# Designing an antibody against a ubiquitin Mut7-C domain-containing protein

A methionine sits in a loop between two nearby arginines, offering a greasy side chain in positively charged surroundings. It belongs to our target, a ubiquitin Mut7-C domain-containing protein from Desulfobacterales, and both chains of the starting antibody Fv reach it.

The target sequence, which may be one domain of the protein: MTAMALQLTVKLYGTLDKWVPGYQHESGCVVHLQASSTVADLIGQLGIPPRSVGIVSVNGRMARKADLLPDRAVVKVFHPIFGG

The starting design: VH: QVQLVQSGAEMKKPGSSVKVSCKASGGTADRIVYDWVRQAPGQGLEWMGGIILKDGTTKYAEKFQGRLTITADRATNTAYMELSSLRFEDTAIYYCARGDDDYLPGYLPDYWGQGTLVTVSS VL: DIVMTQSPLSLPVTPGEPASISCRSNQSLEESDGEYLLNWYLQRPGQSPQVLIYFADILYPGVPDRFSGSGSGTDFTLKISRVEAEDVGVYYCMQFLQYPPTFGPGTKVDIK

The predicted pose of the binder on its target:
């Protein structure tokens, strides 16, 4: 058990739920990561191919792949629009 | 960080053509889309068309179809628009805009050029 | 084409007070459940437009927290919790659910 684990609430949009078995549309999913994990680390842990990811928001602000995730963040992951 | 620098202001006569360039410094993503948006004096914003840099796919607003050509040169990271058969109502500031691959996808207009004033008068 | 409207078209404001701008579309802007393809832009006097908000409620990096977006379906709102002098300009909403992307007519925010 580590005291520094992050707990995140992740909501997936479009068809991204197909990559995450057991995902619940109403509540999203809860994900645990190590402290100092990035948006890219979250995407990797979810098993979503990077090319299938569009915009990501963290607590209502658009985030880059290398941005660190705050504990208890609400993360929304969107599929690419107009392509993908 | 992406900066877009557009070519200078143009004075044109009705019936002629104008070509505006938009050079980006930085940003080399595969899915970059350049959009062209114009603004007539005292008016709002109007989307004209766009191009996907990687493969040259273009889309045009129907009102510009047949008069507008959008191209891009990947080697120089530069997009172009050419508007032919100019009319008085084409007087406007022409903006290029493009996305940033850091935030995927690159089709949303995150960065805007400084604008190019095109004046059509006789 | 999707028609976008905004209200008010002119909004005189007092610095330090809140401001609210409405944007409406003539059809739903929902792409998928809970995803609305509506952006907000600010054009300050003499400047190019700049993006403030993506997807109705997602702030672009560097945009101050006093800006927020909300709404769903056909009705969207941009709010400024405490107006500052630098917030003067014309605010445009834009839909990109369908080609061509279309802008609202703009709301001019000015100091009283």
């Amino acid at each position: 058990m580590t005291a520094m684990a992050l707990q995140l609430t992740v909501k997936l949009y479009g068809t991204l739920d197909k990559w995450v078995p057991g995902y619940q549309h109403e509540s999203g999913c809860v994900v645990h990561l190590q402290a100092s994990s990035t948006v890219a680390d979250l995407i990797g842990q979810l098993g979503i191919p990077p090319r299938s990811v569009g915009i990501v928001s963290v607590n209502g602000r658009m985030a880059r792949k290398a941005d660190l995730l705050p504990d208890r963040a609400v993360v929304k992951v969107f599929h690419p629009i107009f392509g993908g | 960080q992406v900066q877009l620098v557009q070519s200078g202001a143009e004075m044109k006569k009705p019936g002629s053509s104008v070509k505006v360039s938009c050079k980006a410094s930085g940003g080399t993503a595969d899915r970059i889309v350049y959009d062209w948006v114009r603004q007539a004096p005292g008016q709002g914003l109007e989307w004209m068309g766009g191009i996907i840099l990687k493969d040259g796919t273009t889309k045009y607003a129907e009102k510009f179809q047949g008069r507008l050509t959008i191209t891009a040169d990947r080697a120089t990271n530069t997009a172009y628009m050419e508007l032919s058969s100019l009319r008085f109502e084409d007087t406007a500031i022409y903006y290029c805009a493009r996305g940033d691959d850091d935030y995927l996808p690159g089709y949303l207009p995150d960065y805007w050029g400084q604008g190019t004033l095109v004046t059509v008068s006789s | 084409d999707i028609v976008m409207t905004q209200s008010p078209l002119s909004l005189p404001v007092t610095p330090g007070e809140p401001a609210s701008i409405s944007c409406r579309s003539n059809q739903s802007l929902e792409e998928s459940d809970g995803e609305y393809l509506l952006n907000w832009y600010l054009q300050r006097p003499g400047q190019s437009p700049q993006v403030l908000i993506y997807f109705a409620d997602i702030l672009y990096p560097g945009v101050p927290d006093r800006f927020s977006g909300s709404g769903s379906g056909t009705d969207f709102t941009l709010k400024i919790s405490r107006v500052e002098a630098e917030d003067v300009g014309v605010y445009y909403c834009m839909q990109f659910l369908q080609y061509p992307p279309t802008f609202g007519p703009g709301t001019k925010v000015d100091i009283k």

All structures and binding outcomes here are computational estimates, and none has been measured. Numbering runs sequentially along each chain, without an antibody numbering scheme. Antibody residues are marked heavy or light, and unmarked residues are the target's. A script chooses the mutations, and each mutant is built on and compared with the best design so far.

1. Heavy D102Y puts a tyrosine in place of a CDR-H3 aspartate that rests against the target's Arg64. Predicted binding under this mutation is severely impaired. The mutant cannot be placed reliably on the target, so there are no new contacts to read, though losing a negative charge beside an arginine is a plausible cause.

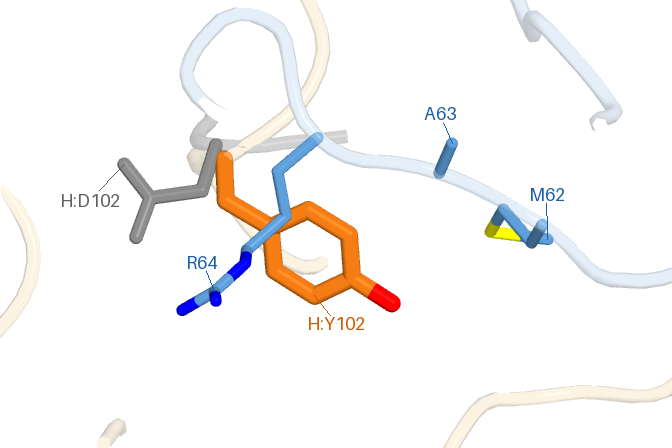
Heavy D102Y near Met62, Ala63 and Arg64, with the old side chain gray, the new one orange and target residues blue. The close-ups each come from a single predicted structure, whose polar contacts are dashed; the description keeps to bonds found in a majority of the models.

2. Heavy D102F comes with light E31D/P61V. The heavy aspartate lies against Arg64, light Glu31 grazes His79, and light Pro61 sits on Met62. For this combination, modelled binding gets much worse. Again no dependable structure emerges, and the blame cannot be divided among the mutations.

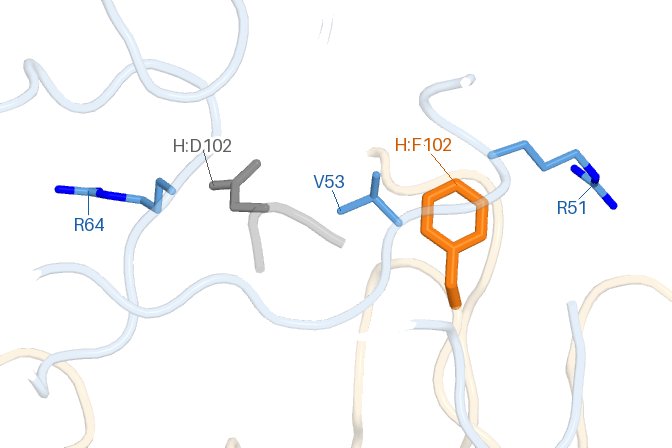
Heavy D102F, with the mutant laid onto the earlier design's pose, near Arg51, Val53 and Arg64.

3. Light I58N gives a polar amide to a CDR-L2 position where isoleucine nestles among Ser57, Arg61, Met62 and Phe78. The predicted call: worse. The mutant's placement is uncertain, but asparagine is probably a poor partner for the nonpolar methionine and phenylalanine.

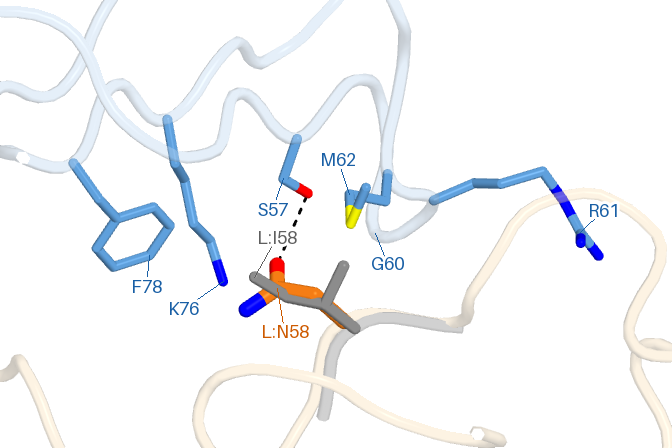
Light I58N among Ser57, Arg61, Met62 and Phe78.

4. Light I58T replaces the same isoleucine with threonine, which also branches near the backbone but is smaller and carries a hydroxyl. With it applied, binding is expected to weaken. The threonine hydrogen-bonds to Ser57 and still meets Arg61 and Met62, but no longer reaches Phe78. That nonpolar contact may be worth more than the gains, which include a salt bridge from light Asp57 to Lys76.

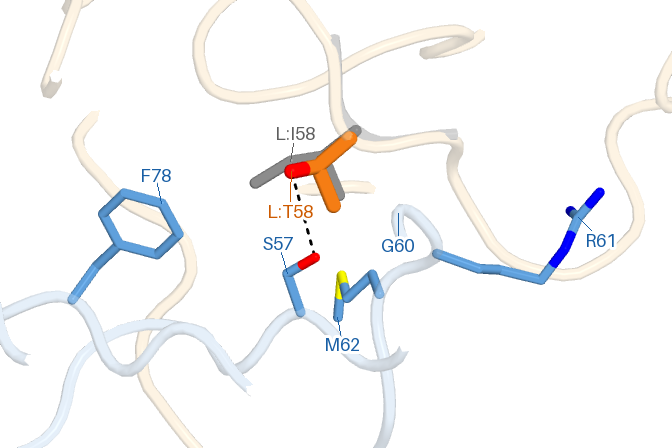
Light I58T among Ser57, Arg61, Met62 and Phe78.

5. Light E35V swaps a CDR-L1 glutamate, lying against Tyr13 and Phe78, for valine. Predicted binding is greatly improved, and this becomes the best design so far. Valine touches the same rings, probably without the cost of pulling a charge out of water. Nearby, light Glu31 gains a hydrogen bond to His79 and contact with Ile81. Light Ser32 loses its bond to the Gly14 backbone, and light Tyr99 shifts from Phe82 to Gly84.

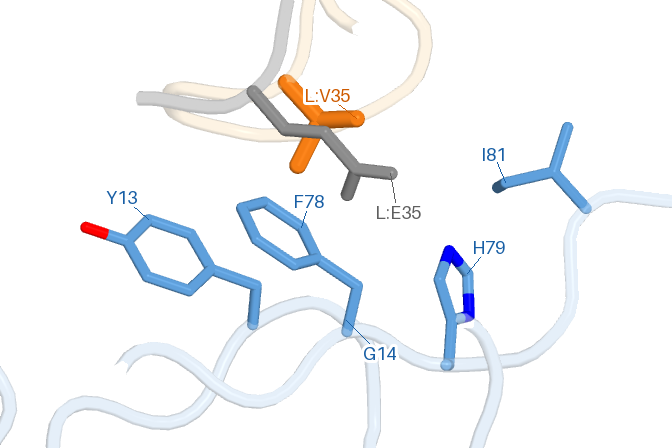
Light E35V beside Tyr13, Phe78, His79 and Ile81.

6. Heavy D102Y is tried on the design carrying light Val35, where the aspartate still leans on Arg64. Here, computed binding gets worse. The tyrosine settles against Val53 and Gly54 instead, which apparently does not make up for leaving the arginine.

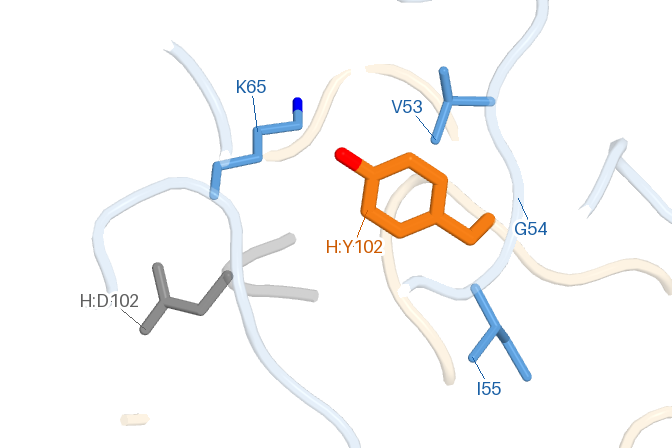
Heavy D102Y, with the old binder laid onto the new pose, near Val53, Gly54, Ile55 and Lys65.

7. Heavy D101H/L104D joins light I58V. Heavy Asp101 only brushes Lys65, heavy Leu104 skims Gly54 and Ile55, and light Ile58 fills its niche by Met62 and Phe78. The computed call: about the same, so the mutations are not kept. Heavy His101 reaches Met62, heavy Asp104 stays marginal, and heavy Asp102 gains a salt bridge to Arg64. Light Val58 keeps all of the isoleucine's partners, suggesting that valine is tolerated, although opposing effects could be cancelling.

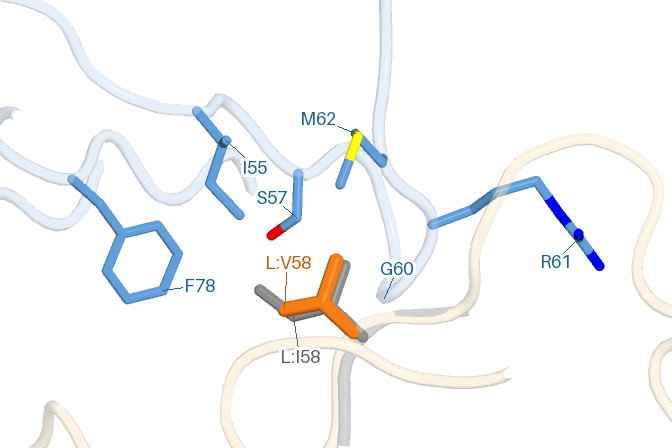
Light I58V among Ser57, Arg61, Met62 and Phe78.

8. Light E31Y exchanges the glutamate that hydrogen-bonds to His79 and touches Ile81 for tyrosine. When it is applied, binding is predicted to weaken sharply. The ring keeps the Ile81 contact but loses the bond to His79. A flexible, acidic side chain probably suits this spot beside the histidine better than a bulky ring.

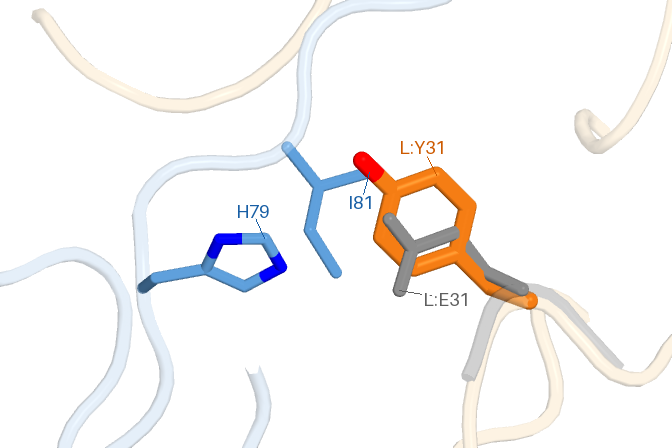
Light E31Y beside His79 and Ile81.

9. Light G34R/Y54M/I58L alters a glycine at the edge of Tyr13, a framework tyrosine on Met62, and the isoleucine among Ser57, Arg61, Met62 and Phe78. Modelled binding is heavily impaired. Light Arg34 hardly engages Tyr13, light Met54 stays on Met62, and light Leu58 loses Arg61, while light Glu31 slips off Ile81. Looser packing may contribute, but no single mutation can be held responsible.

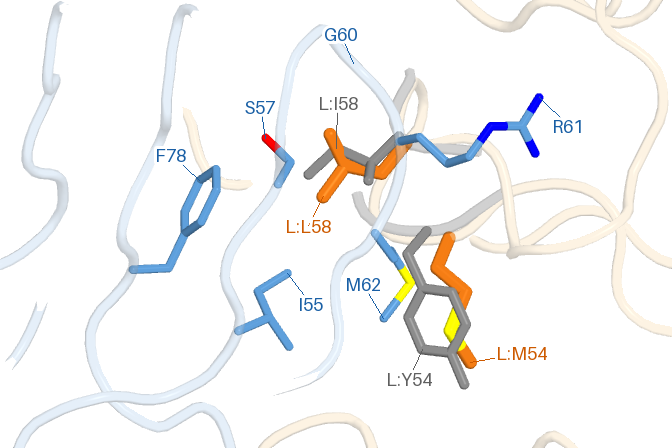
Light Y54M/I58L near Ile55, Ser57, Arg61, Met62 and Phe78.

10. Heavy L104G removes a CDR-H3 side chain that only skims Gly54 and Ile55. With this mutation, predicted binding gets better, and it is carried forward. The glycine itself does little more than graze Gly54, but heavy Leu108 and light Tyr54 now both rest on Ile55. Less bulk or a freer backbone may let these neighbours settle closer.

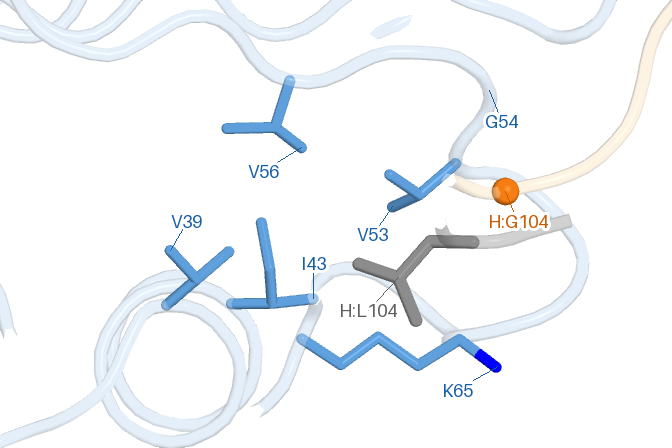
Heavy L104G near Val53, Gly54, Val56 and Lys65.

11. Heavy D102F/Y107G is paired with light Y99S. Heavy Asp102 contacts Arg64, heavy Tyr107 lies on Phe82, and light Tyr99 covers Gly83 and Gly84, with a backbone hydrogen bond to the latter. The predicted call: worse. None of the new residues holds a steady contact, and heavy Tyr103 comes away from Met62 and Arg64. The cost probably reflects some mixture of these losses.

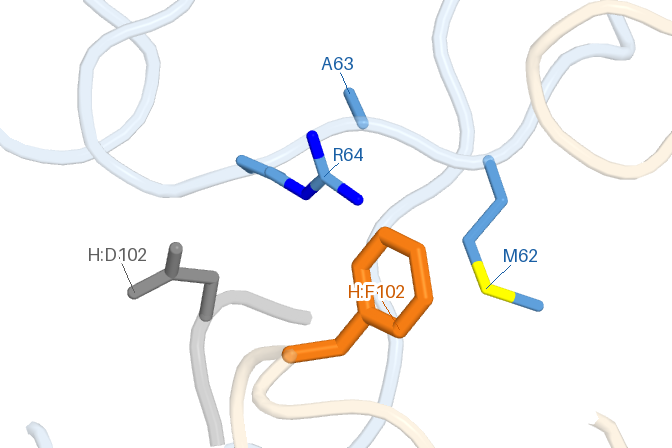
Heavy D102F near Met62, Ala63 and Arg64.

12. Heavy D102Y comes with light E31Y/D33P. The heavy aspartate sits against Arg64, light Glu31 engages His79 and Ile81, and light Asp33 just reaches Tyr13. With these applied, binding is expected to weaken greatly. Heavy Tyr102 touches Met62 and Arg64, light Tyr31 keeps both partners and even the His79 hydrogen bond, and light Pro33 remains peripheral. Heavy Tyr103, however, leaves Met62 and Arg64 for Ala40, Ile43 and Val53. That displacement could matter, as could stripping negative charge from a binder facing a basic surface.

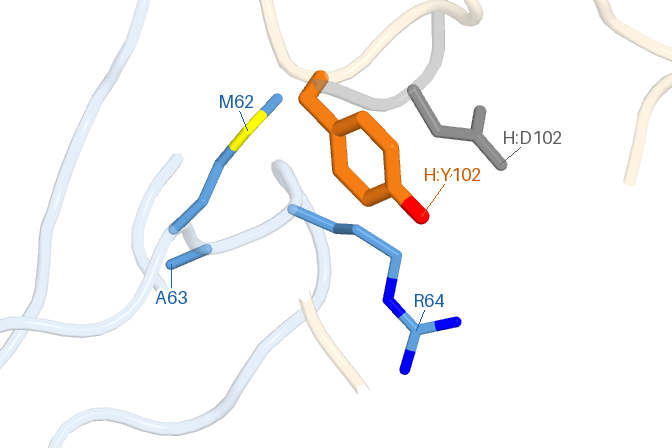
Heavy D102Y near Met62, Ala63 and Arg64.

13. Heavy D102Y now appears alone in the loop containing heavy Gly104, again replacing the aspartate on Arg64. Computed binding is severely impaired. The tyrosine makes only glancing contact with Val53. Its neighbours also let go, with heavy Asp101 losing Lys65, heavy Tyr103 losing Met62 and heavy Pro105 losing Gly54. The aspartate's attraction to Arg64 may help position the whole loop.

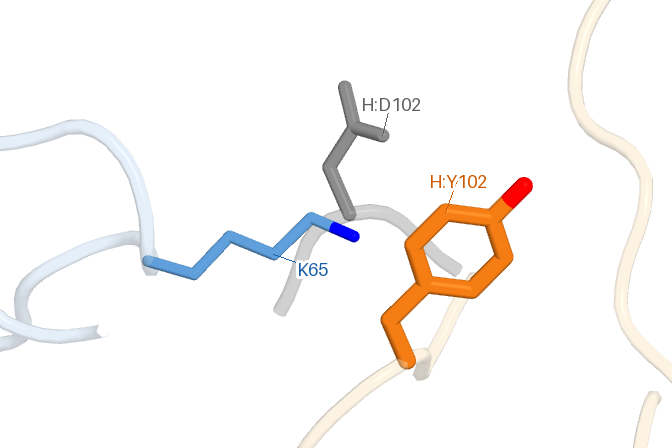
Heavy D102Y, with the old binder laid onto the new pose, near Lys65.

14. Heavy R31L accompanies light F55Y/Y99H. Heavy Arg31, in CDR-H1, hydrogen-bonds to the Val53 backbone, light Phe55 lies against Ile55, Phe78 and Ile81, and light Tyr99 holds Gly83 and Gly84. For this set, modelled binding gets better, and all three mutations are kept. Heavy Leu31 only brushes Phe82, light Tyr55 retains the phenylalanine's partners, and light His99 keeps just the backbone bond to Gly84. Elsewhere, heavy Lys59 bonds to Gly84, heavy Tyr103 bonds to Lys65 and light Phe96 meets Phe82, while some contacts with Gly54, Ile55 and Lys65 lapse. The gain may come from this resettling, but cannot be assigned to one mutation.

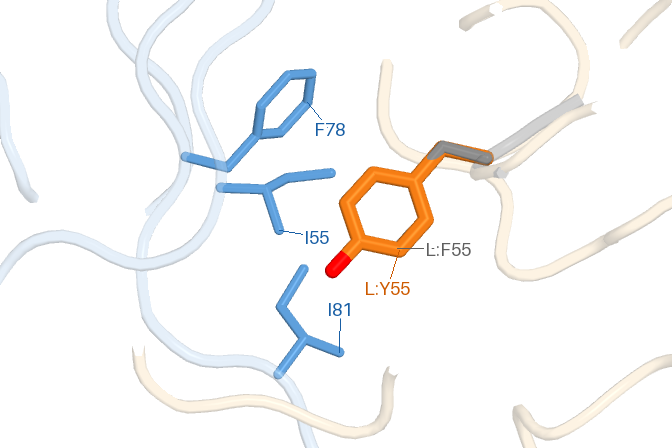
Light F55Y against Ile55, Phe78 and Ile81.

15. Light I58L moves the branch point of the side chain among Ser57, Arg61, Met62 and Phe78 without changing its size. The computed call: worse. Leucine keeps Ser57 and Phe78 but loses Arg61 and Met62, which suggests that this niche selects for shape as well as greasiness.

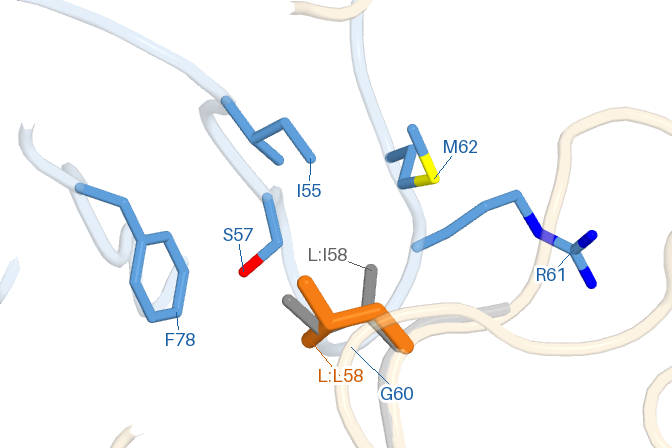
Light I58L among Ser57, Arg61, Met62 and Phe78.

16. Heavy Y103F/Y107I is combined with light F96S. Heavy Tyr103 spans Met62, Ala63 and Arg64, hydrogen-bonding to Arg64 and, through the backbone, to Lys65. Heavy Tyr107 touches Phe82 and bonds to the Ile81 backbone, while light Phe96 covers Phe82 and Gly83 and bonds to the Gly84 backbone. Once these are applied, binding is predicted to weaken. Heavy Phe103 keeps its packing and heavy Ile107 rests on Ile81 and Phe82, but their hydrogen bonds are gone, and light Ser96 finds no stable partner. Any of these losses could contribute.

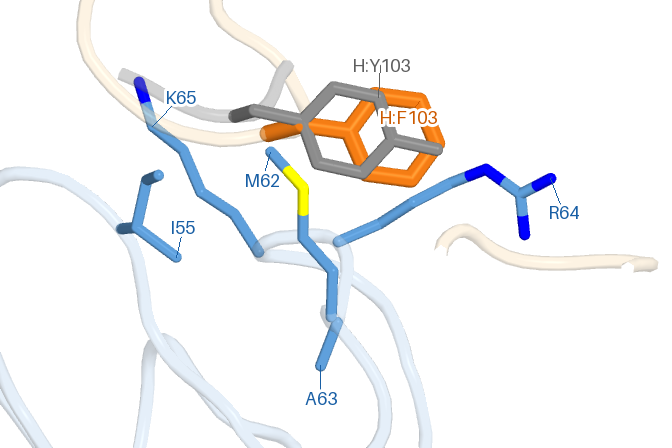
Heavy Y103F beside Met62, Ala63, Arg64 and Lys65.

17. Heavy Y103R puts a positive charge where the tyrosine lies across Met62, Ala63 and Arg64. Predicted binding is impaired. The new arginine keeps Met62 and the backbone bond to Lys65, but sits close to Arg64, where repulsion is a likely penalty. Light Phe96 also lifts off Phe82 and Gly83.

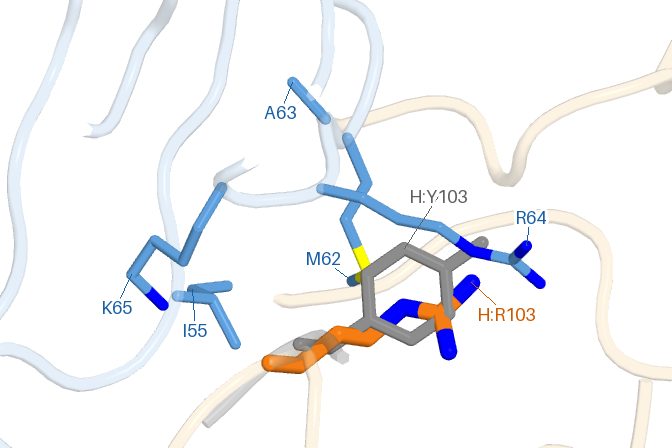
Heavy Y103R beside Met62, Ala63, Arg64 and Lys65.

18. Light F96S, on its own, trades the CDR-L3 ring on Phe82 and Gly83 for a small polar group. In this case, computed binding gets worse. Serine scarcely reaches Gly83 and Gly84, and the backbone bond to Gly84 disappears. Heavy Tyr103 and heavy Tyr107 lose backbone bonds too, and heavy Leu108 leaves Ile55, so the ring may brace CDR-H3 as well as the target's tail.

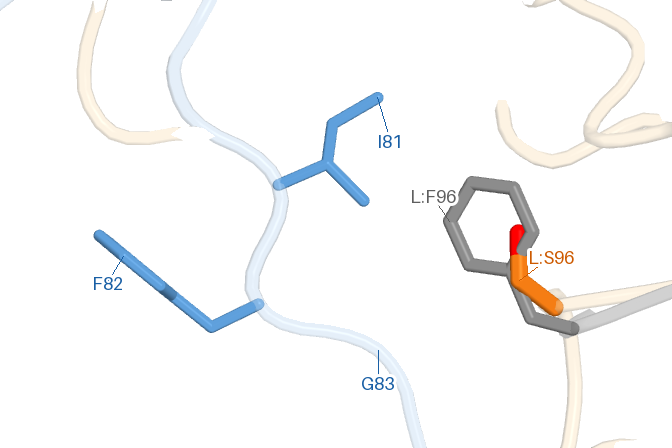
Light F96S near Ile81, Phe82 and Gly83.

The best design overall is mutant 14, which carries heavy R31L/L104G and light E35V/F55Y/Y99H. It is predicted to bind far better than the starting design, and its interface is modelled with confidence.

Its sequence: VH: QVQLVQSGAEMKKPGSSVKVSCKASGGTADLIVYDWVRQAPGQGLEWMGGIILKDGTTKYAEKFQGRLTITADRATNTAYMELSSLRFEDTAIYYCARGDDDYGPGYLPDYWGQGTLVTVSS VL: DIVMTQSPLSLPVTPGEPASISCRSNQSLEESDGVYLLNWYLQRPGQSPQVLIYYADILYPGVPDRFSGSGSGTDFTLKISRVEAEDVGVYYCMQFLQHPPTFGPGTKVDIK

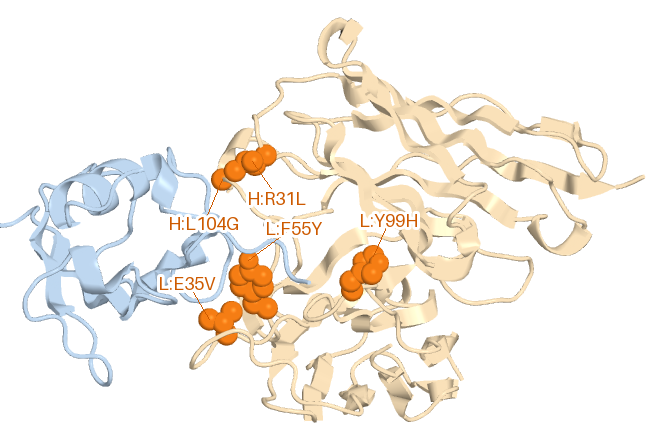
The whole final complex, with the target pale blue, the binder pale orange and the side chains that differ from the start as orange spheres.

What does this target want from a binder? Around the Met62 loop, the predictions favor nonpolar packing on the methionine and acids beside the arginines. In the final model, heavy Asp100 and heavy Asp102 form salt bridges with Arg64, light Asp65 pairs with Arg61, and heavy Tyr103 supplies both a ring and hydrogen bonds. Light Leu59 fastens the loop backbone to backbone.

Around Phe78, the predictions favor compact, nonpolar side chains branched near the backbone: valine at light 35, and isoleucine, or possibly valine, at light 58. An aromatic ring at light 55 completes that patch, with glutamate at light 31 facing His79. At the target's tail, light Phe96 and heavy Tyr107 lay rings against Phe82 while backbone bonds hold Ile81 and Gly84. At heavy 104, glycine is preferred to a leucine that makes little contact.

The changes to avoid, by these predictions, are an aromatic ring in place of the acid at heavy 102 or light 31, a positive charge at heavy 103, a polar residue or leucine at light 58, a return to glutamate at light 35, and a small polar residue at light 96.